Q: What chemical problem does this site pose?

A: The target, a carrier domain-containing protein from an unclassified Phenylobacterium, offers a largely helical surface where leucines lie among aspartates and glutamates. A binder has to cover greasy side chains without stranding the charges beside them. All structures and outcomes here are computed, and none is measured.

Q: The target sequence is: MEFNELRQLMADVFECDAEKITIDSTPDTLEAWDSLRLLDLILAIEQQADIEISPDRLEDMMSVPAILGIIKETQAGR

The starting nanobody, our first reference, is: EVQLVESGGGLVQPGGSLRLSCAASGVTFPIYAMGWFRQAPGKGREFVATHRSYRDIERTNYADSVKGRFTISRDNAGNSVYLQMNSLRAEDTAVYYCLFVILGPTPSSLIPLYWGQGTQVTVSS

Numbering runs sequentially along each chain rather than by an antibody scheme. Binder Tyr32 rests against target Leu39 and Leu58, while binder Arg59 grazes target Glu52. How does Y32H/R59Y alter recognition?

A: Predicted recognition worsens greatly. The mutant cannot be placed reliably on the target, so no contacts explain the loss.

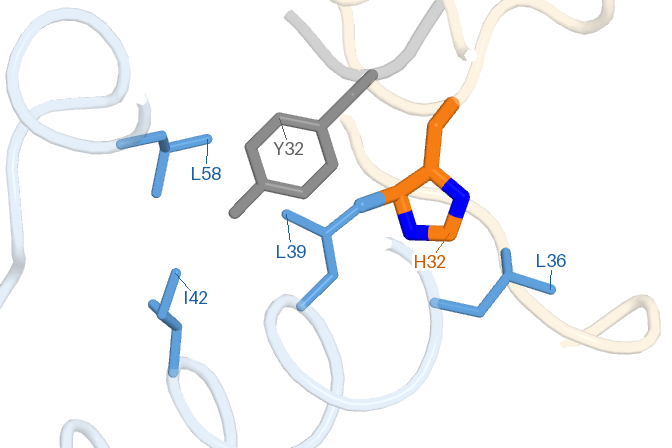
Y32H near target Leu36, Leu39, Ile42 and Leu58, with the old side chain gray, the new one orange and target residues blue. In every panel, a dashed line is a polar contact in that particular model; only those that persist from model to model count as bonds in the text.

Q: Evaluate L110G/P112L/L113N. In the binder's CDR3, Leu110 contacts target Met62, Pro112 has no steady partner, and Leu113 lies against target Asp56 and Glu59.

A: A better binder, by prediction, and the new reference. Gly110's backbone hydrogen-bonds to target Ser35, Leu112 brushes Glu59, and Asn113 hydrogen-bonds to Glu59 and the Asp56 backbone. An amide plausibly suits this acidic patch better than leucine, though the three substitutions share the credit.

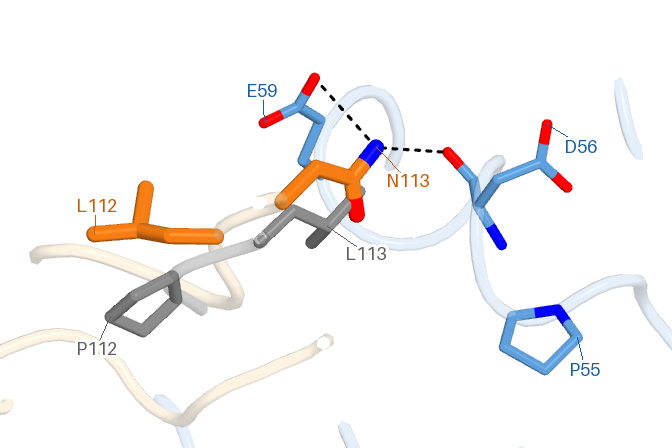
L113N and P112L beside target Pro55, Asp56 and Glu59.

Q: Binder Tyr54, in CDR2, covers target Leu39 and Leu43 and hydrogen-bonds to Asp40; binder Leu103 touches target Ser35, Leu36 and Leu39. Classify Y54N/L103Y.

A: Strongly detrimental to predicted affinity. Asn54 bonds to the Leu39 backbone but loses Leu43 and Asp40, while Tyr103 keeps both its leucines. Asparagine may be too small to span the patch.

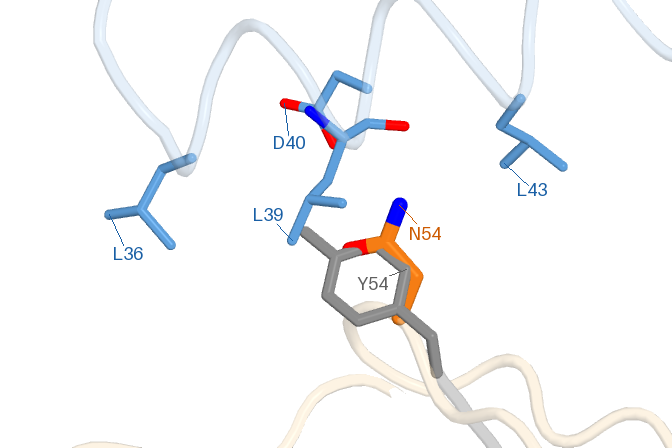
Y54N with target Leu36, Leu39, Asp40 and Leu43.

Q: Binder Arg59 now forms a salt bridge with target Glu52, and binder Ser109 skims target Ser35 and Met62. What does R59Y/S109V do to recognition?

A: It worsens in the model. Tyr59 only grazes Glu46 and Glu52, and Val109 only Met62. Losing the charge pair is a likely cost.

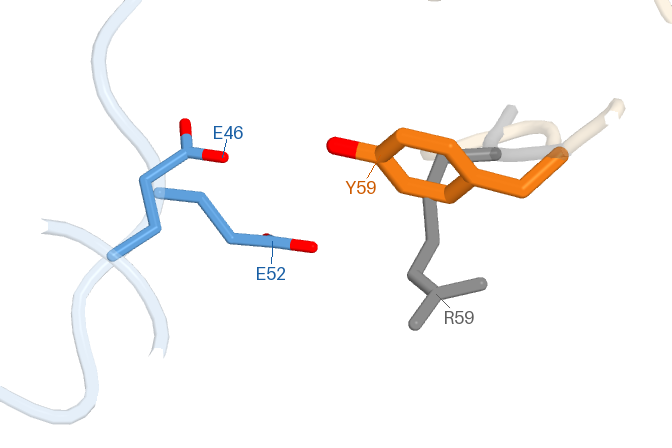
R59Y near target Glu46 and Glu52.

Q: Binder Arg52 and Arg55 pair with target Glu46 and Asp40 respectively, and binder Leu103 meets target Ser35, Leu36 and Leu39. Is R52K/R55S/L103F better, worse or equivalent?

A: A much worse binder is predicted. Lys52 bridges Glu46 and Glu52, and Phe103 keeps the leucines, but Ser55 has no lasting contact. The abandoned Asp40 salt bridge is the clearest suspect.

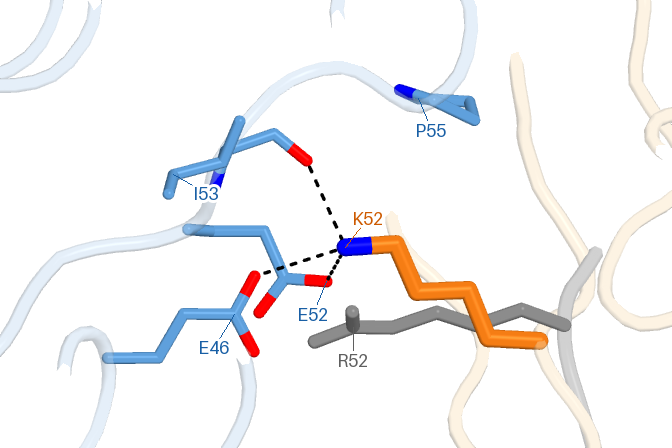
R52K among target Glu46, Glu52, Ile53 and Pro55.

Q: Classify L99N/S109V/L112V. Binder Leu99 sits against target Asp56; binder Ser109 lightly touches target Ser35 and Met62, and binder Leu112 target Glu59.

A: Detrimental, as computed. All three new side chains make only glancing contact, and binder Gly110 loses its bond to Ser35. Position 99 may need nonpolar bulk, even beside an acid.

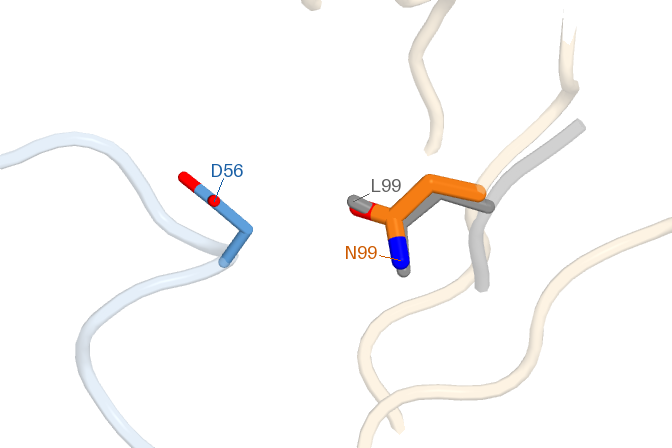
L99N beside target Asp56.

Q: Binder Ala33, in CDR1, meets target Pro55, and binder Asn113 hydrogen-bonds to target Asp56 and Glu59. How does A33R/N113L alter recognition?

A: Predicted recognition worsens sharply, and no trustworthy arrangement emerges. The starting design accommodates Leu113, so arginine crowding Pro55 may contribute, but that is conjecture.

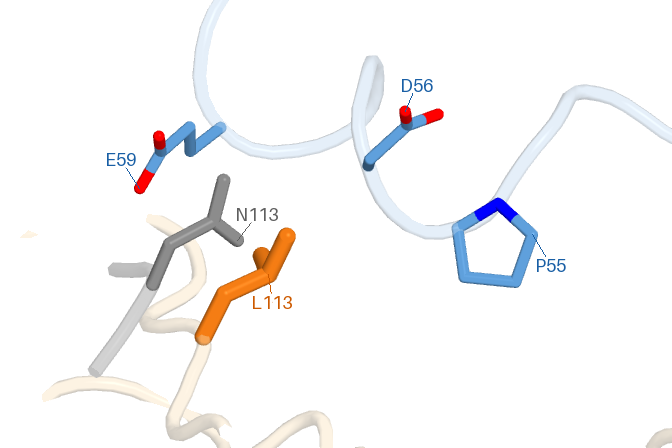
N113L near target Pro55, Asp56 and Glu59.

Q: Evaluate P107A/N113R. Binder Pro107 lies on target Asp34 and shares a backbone hydrogen bond with Ser35; binder Asn113 holds target Asp56 and Glu59.

A: Worse, by prediction. Arg113 gains salt bridges to Glu59 and Asp60, yet binder residues 107 and 110 both lose their bonds to Ser35. Added charge pairs apparently cannot make up for a loosened loop.

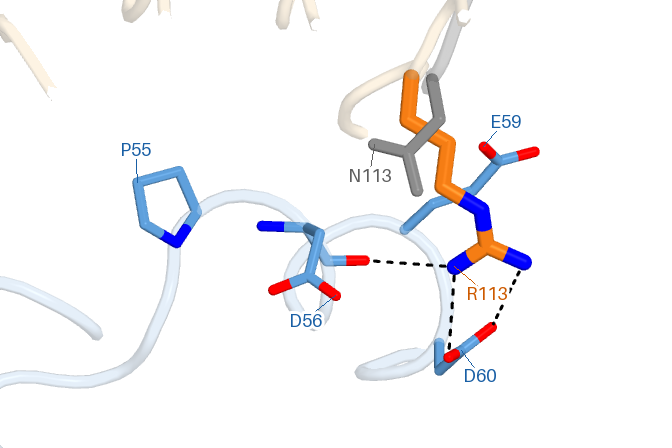
N113R with target Pro55, Asp56, Glu59 and Asp60.

Q: Binder Ser108 brushes target Pro27 and Met62, and binder Gly110 bonds through its backbone to target Ser35. Classify S108K/G110P.

A: Enhancing for predicted affinity, so this mutant becomes the reference. Lys108 contacts target Asp34 and hydrogen-bonds to the backbone of Glu31 and Trp33. Pro110 only skims Ser35, but binder Ser109 takes over that bond. Lysine probably suits the target loop's carbonyl oxygens, while proline may stiffen CDR3.

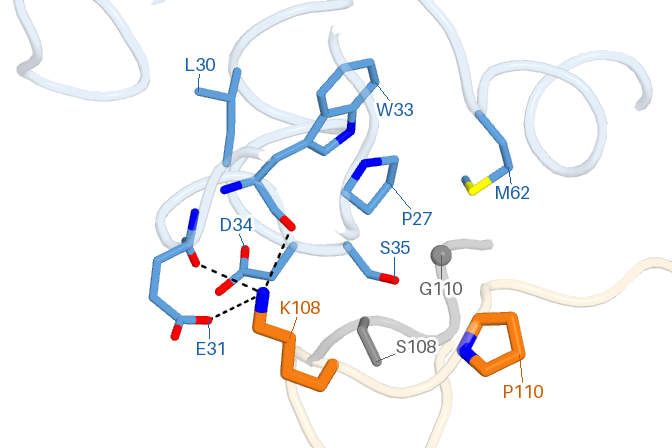
S108K and G110P near target Pro27, Glu31, Trp33, Asp34 and Ser35.

Q: Binder Thr50 touches target Pro55, and binder Ile111 nestles against target Ser35 and Leu39. How does T50V/I111D change recognition?

A: It is expected to worsen greatly. Val50 keeps Pro55, but Asp111 gives up isoleucine's contacts and sits close to target Glu59, where like charges probably repel.

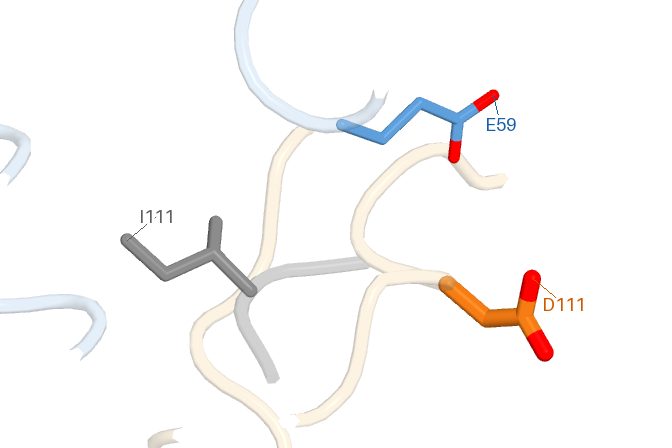
I111D near target Glu59, with the old binder laid onto the new pose.

Q: Evaluate I57W/P107H/S109K. Binder Ile57 contacts target Leu43, binder Pro107 touches target Asp34 and Leu36, and both Pro107 and Ser109 hydrogen-bond to target Ser35.

A: The model gives a worse binder. Trp57 retains Leu43, His107 bonds instead to the backbone of Pro27, Glu31 and Trp33, and Lys109 merely grazes Met62. Giving up Ser35 may outweigh the new bonds.

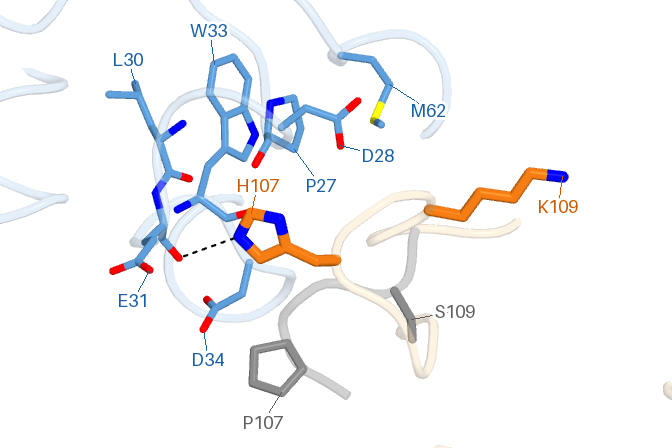
P107H and S109K near target Pro27, Glu31, Trp33 and Met62, with the old binder laid onto the new pose.

Q: Binder Tyr32 now covers target Leu39, Pro55 and Leu58, and binder Ile111 target Ser35 and Leu39. Classify Y32F/I111M.

A: About neutral in predicted affinity, and the reference stays. Phe32 and Met111 each contact Leu39 and Leu58, so nonpolar cover seems preserved.

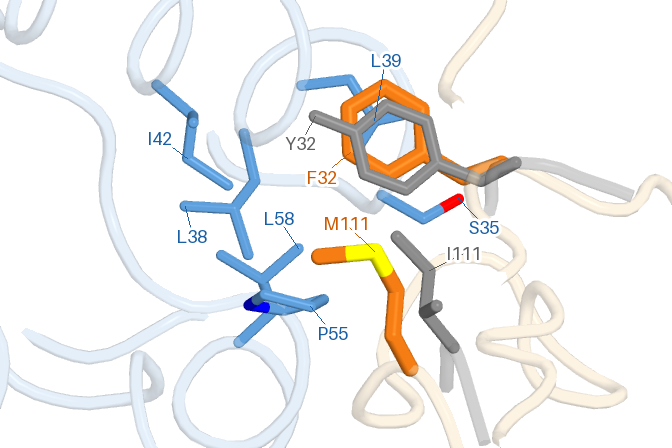
I111M and Y32F around target Ser35, Leu39, Pro55 and Leu58.

Q: How does P107Y/I111V affect recognition? Binder Pro107 engages target Asp34, Ser35 and Leu36, and binder Ile111 target Ser35 and Leu39.

A: Predicted recognition worsens. Tyr107 keeps only Asp34, and Val111 shifts to Leu58 and Glu59. Both leave Ser35, which may account for it.

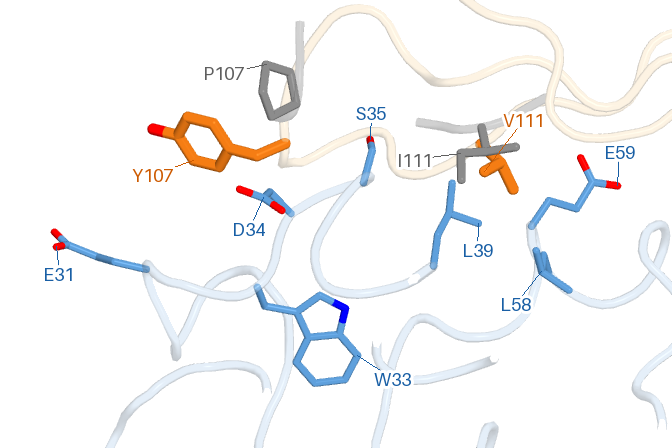
P107Y and I111V near target Asp34, Ser35, Leu39, Leu58 and Glu59.

Q: Evaluate Y32F/L103A. Binder Tyr32 contacts target Leu39, Pro55 and Leu58, while binder Leu103 now just skims target Leu36 and Leu39.

A: Worse, as modelled. Phe32 trades Pro55 for Leu43, and Ala103 stays in light contact. Binder Ala33 and Thr50 also lose Pro55, but other residues pick it up, so the cause is unclear.

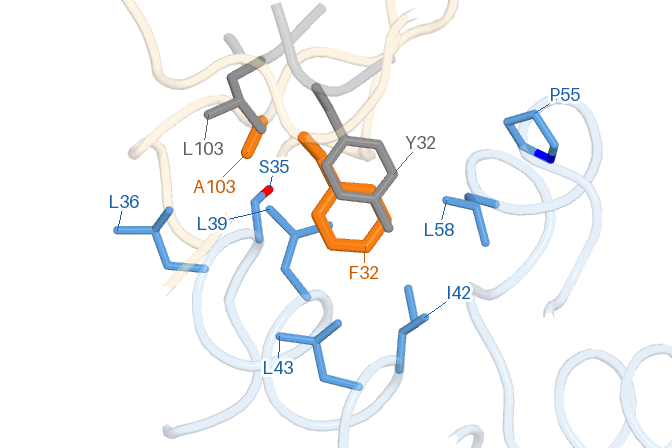
Y32F and L103A near target Leu36, Leu39, Leu43, Pro55 and Leu58.

Q: Binder Ser109 bonds through its backbone to target Ser35, and binder Asn113 to target Asp56 and Glu59. Classify S109T/N113H.

A: Strongly detrimental, by prediction. Thr109 keeps its bond, whereas His113 exchanges Asp56 and Glu59 for the Pro55 backbone. The ring probably cannot reproduce the amide's geometry.

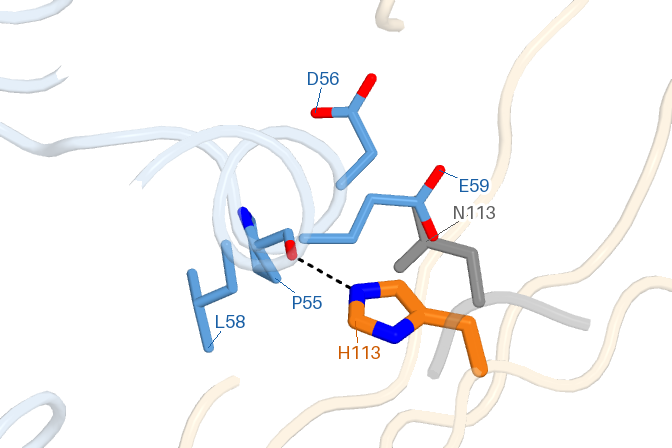
N113H with target Pro55, Asp56, Leu58 and Glu59.

Q: Binder Tyr54 covers target Leu39 and Leu43 and hydrogen-bonds to Asp40 and the Leu36 backbone; binder Ile57 rests on target Leu43. How does Y54H/I57L alter recognition?

A: Predicted recognition improves, making this the reference. His54 keeps both leucine contacts and Asp40, as asparagine does not, while Leu57 only brushes Leu43. Binder Lys108 adds backbone partners at target Pro27 and Leu30. The local contacts do not explain the gain, though a small shift in seating might.

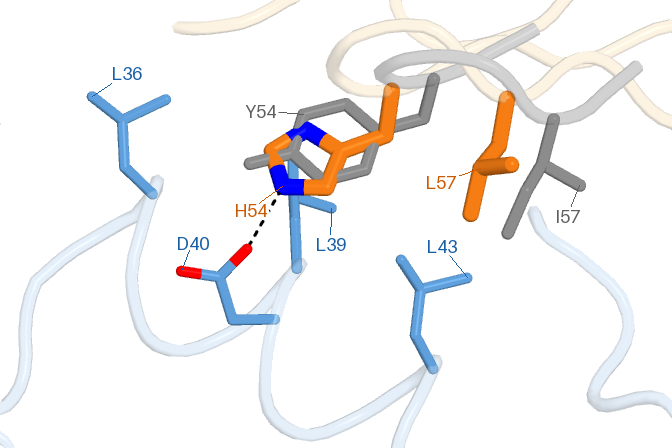
Y54H and I57L beside target Leu36, Leu39, Asp40 and Leu43.

Q: Evaluate T50L/R55N. Binder Thr50 meets target Pro55, and binder Arg55 forms a salt bridge with target Asp40.

A: A much worse binder is predicted. Leu50 still touches Pro55, and Asn55 hydrogen-bonds to Asp40 without a charge. As with serine there, the missing salt bridge is the likely cost.

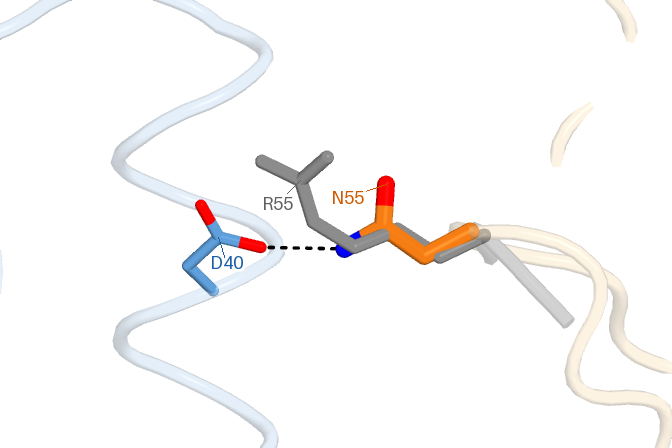
R55N beside target Asp40.

Q: Classify Y32F/P107F. Binder Tyr32 lies against target Leu39, Pro55 and Leu58, and binder Pro107 against target Asp34 and Ser35.

A: Strongly detrimental to computed affinity. Phe32 loses Pro55, and Phe107 keeps Asp34 but only part of the bonding to Ser35. Since Phe32 is tolerated alongside Met111, losing proline's loop constraint seems the likelier cause.

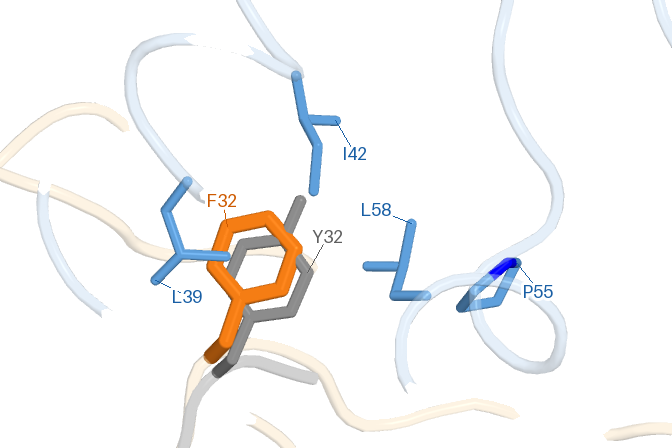
Y32F among target Leu39, Ile42, Pro55 and Leu58.

Q: Binder Leu99 contacts target Asp56, and binder Thr106 grazes target Ser35. What does L99I/T106R do to recognition?

A: It is essentially unchanged in the prediction, so the reference stands. Ile99 keeps Asp56, presumably supplying similar bulk, and Arg106 finds no steady partner.

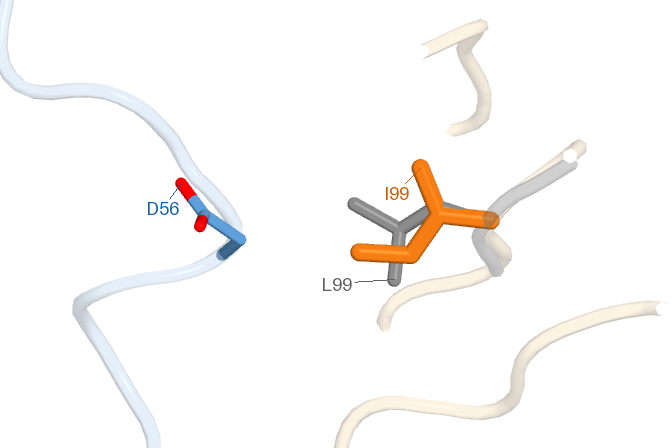
L99I beside target Asp56.

Q: Which design is best overall?

A: The one carrying Y54H/I57L/S108K/L110P/P112L/L113N, predicted to bind far better than the start, with a confidently modelled interface.

Its sequence is: EVQLVESGGGLVQPGGSLRLSCAASGVTFPIYAMGWFRQAPGKGREFVATHRSHRDLERTNYADSVKGRFTISRDNAGNSVYLQMNSLRAEDTAVYYCLFVILGPTPKSPILNYWGQGTQVTVSS

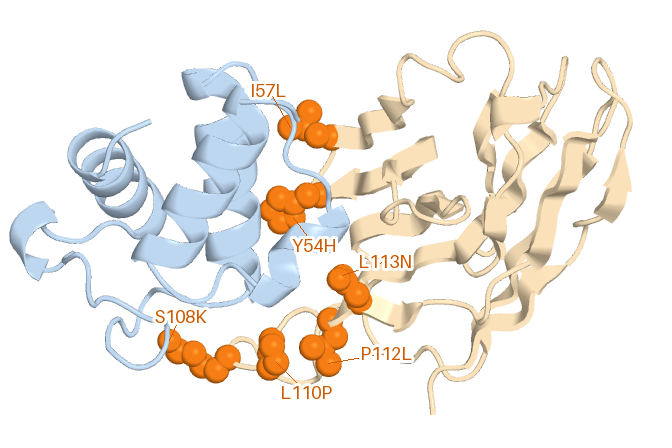
The whole final complex, with the target pale blue, the binder pale orange and side chains that differ from the start as orange spheres.

Q: What does this target want from a binder?

A: The predictions favor nonpolar cover over target Leu39, Pro55 and Leu58, from an aromatic ring at binder position 32, small residues at 33 and 50, and isoleucine or methionine at 111. At 54 they favor a hydrogen-bonding ring that reaches both Leu43 and Asp40. For the target's acids, they favor arginines at 52 and 55 facing Glu46 and Asp40, an aliphatic side chain at 99 against Asp56, and asparagine at 113 for Asp56 and Glu59. In CDR3, they favor proline at 107 beside target Ser35, and lysine at 108, introduced with proline at 110, reaching the target loop's backbone.

They disfavor an acid at binder position 111, an uncharged residue at 55, and replacing Pro107 or Asn113. Every mutant combines substitutions, so each single-position preference remains an inference.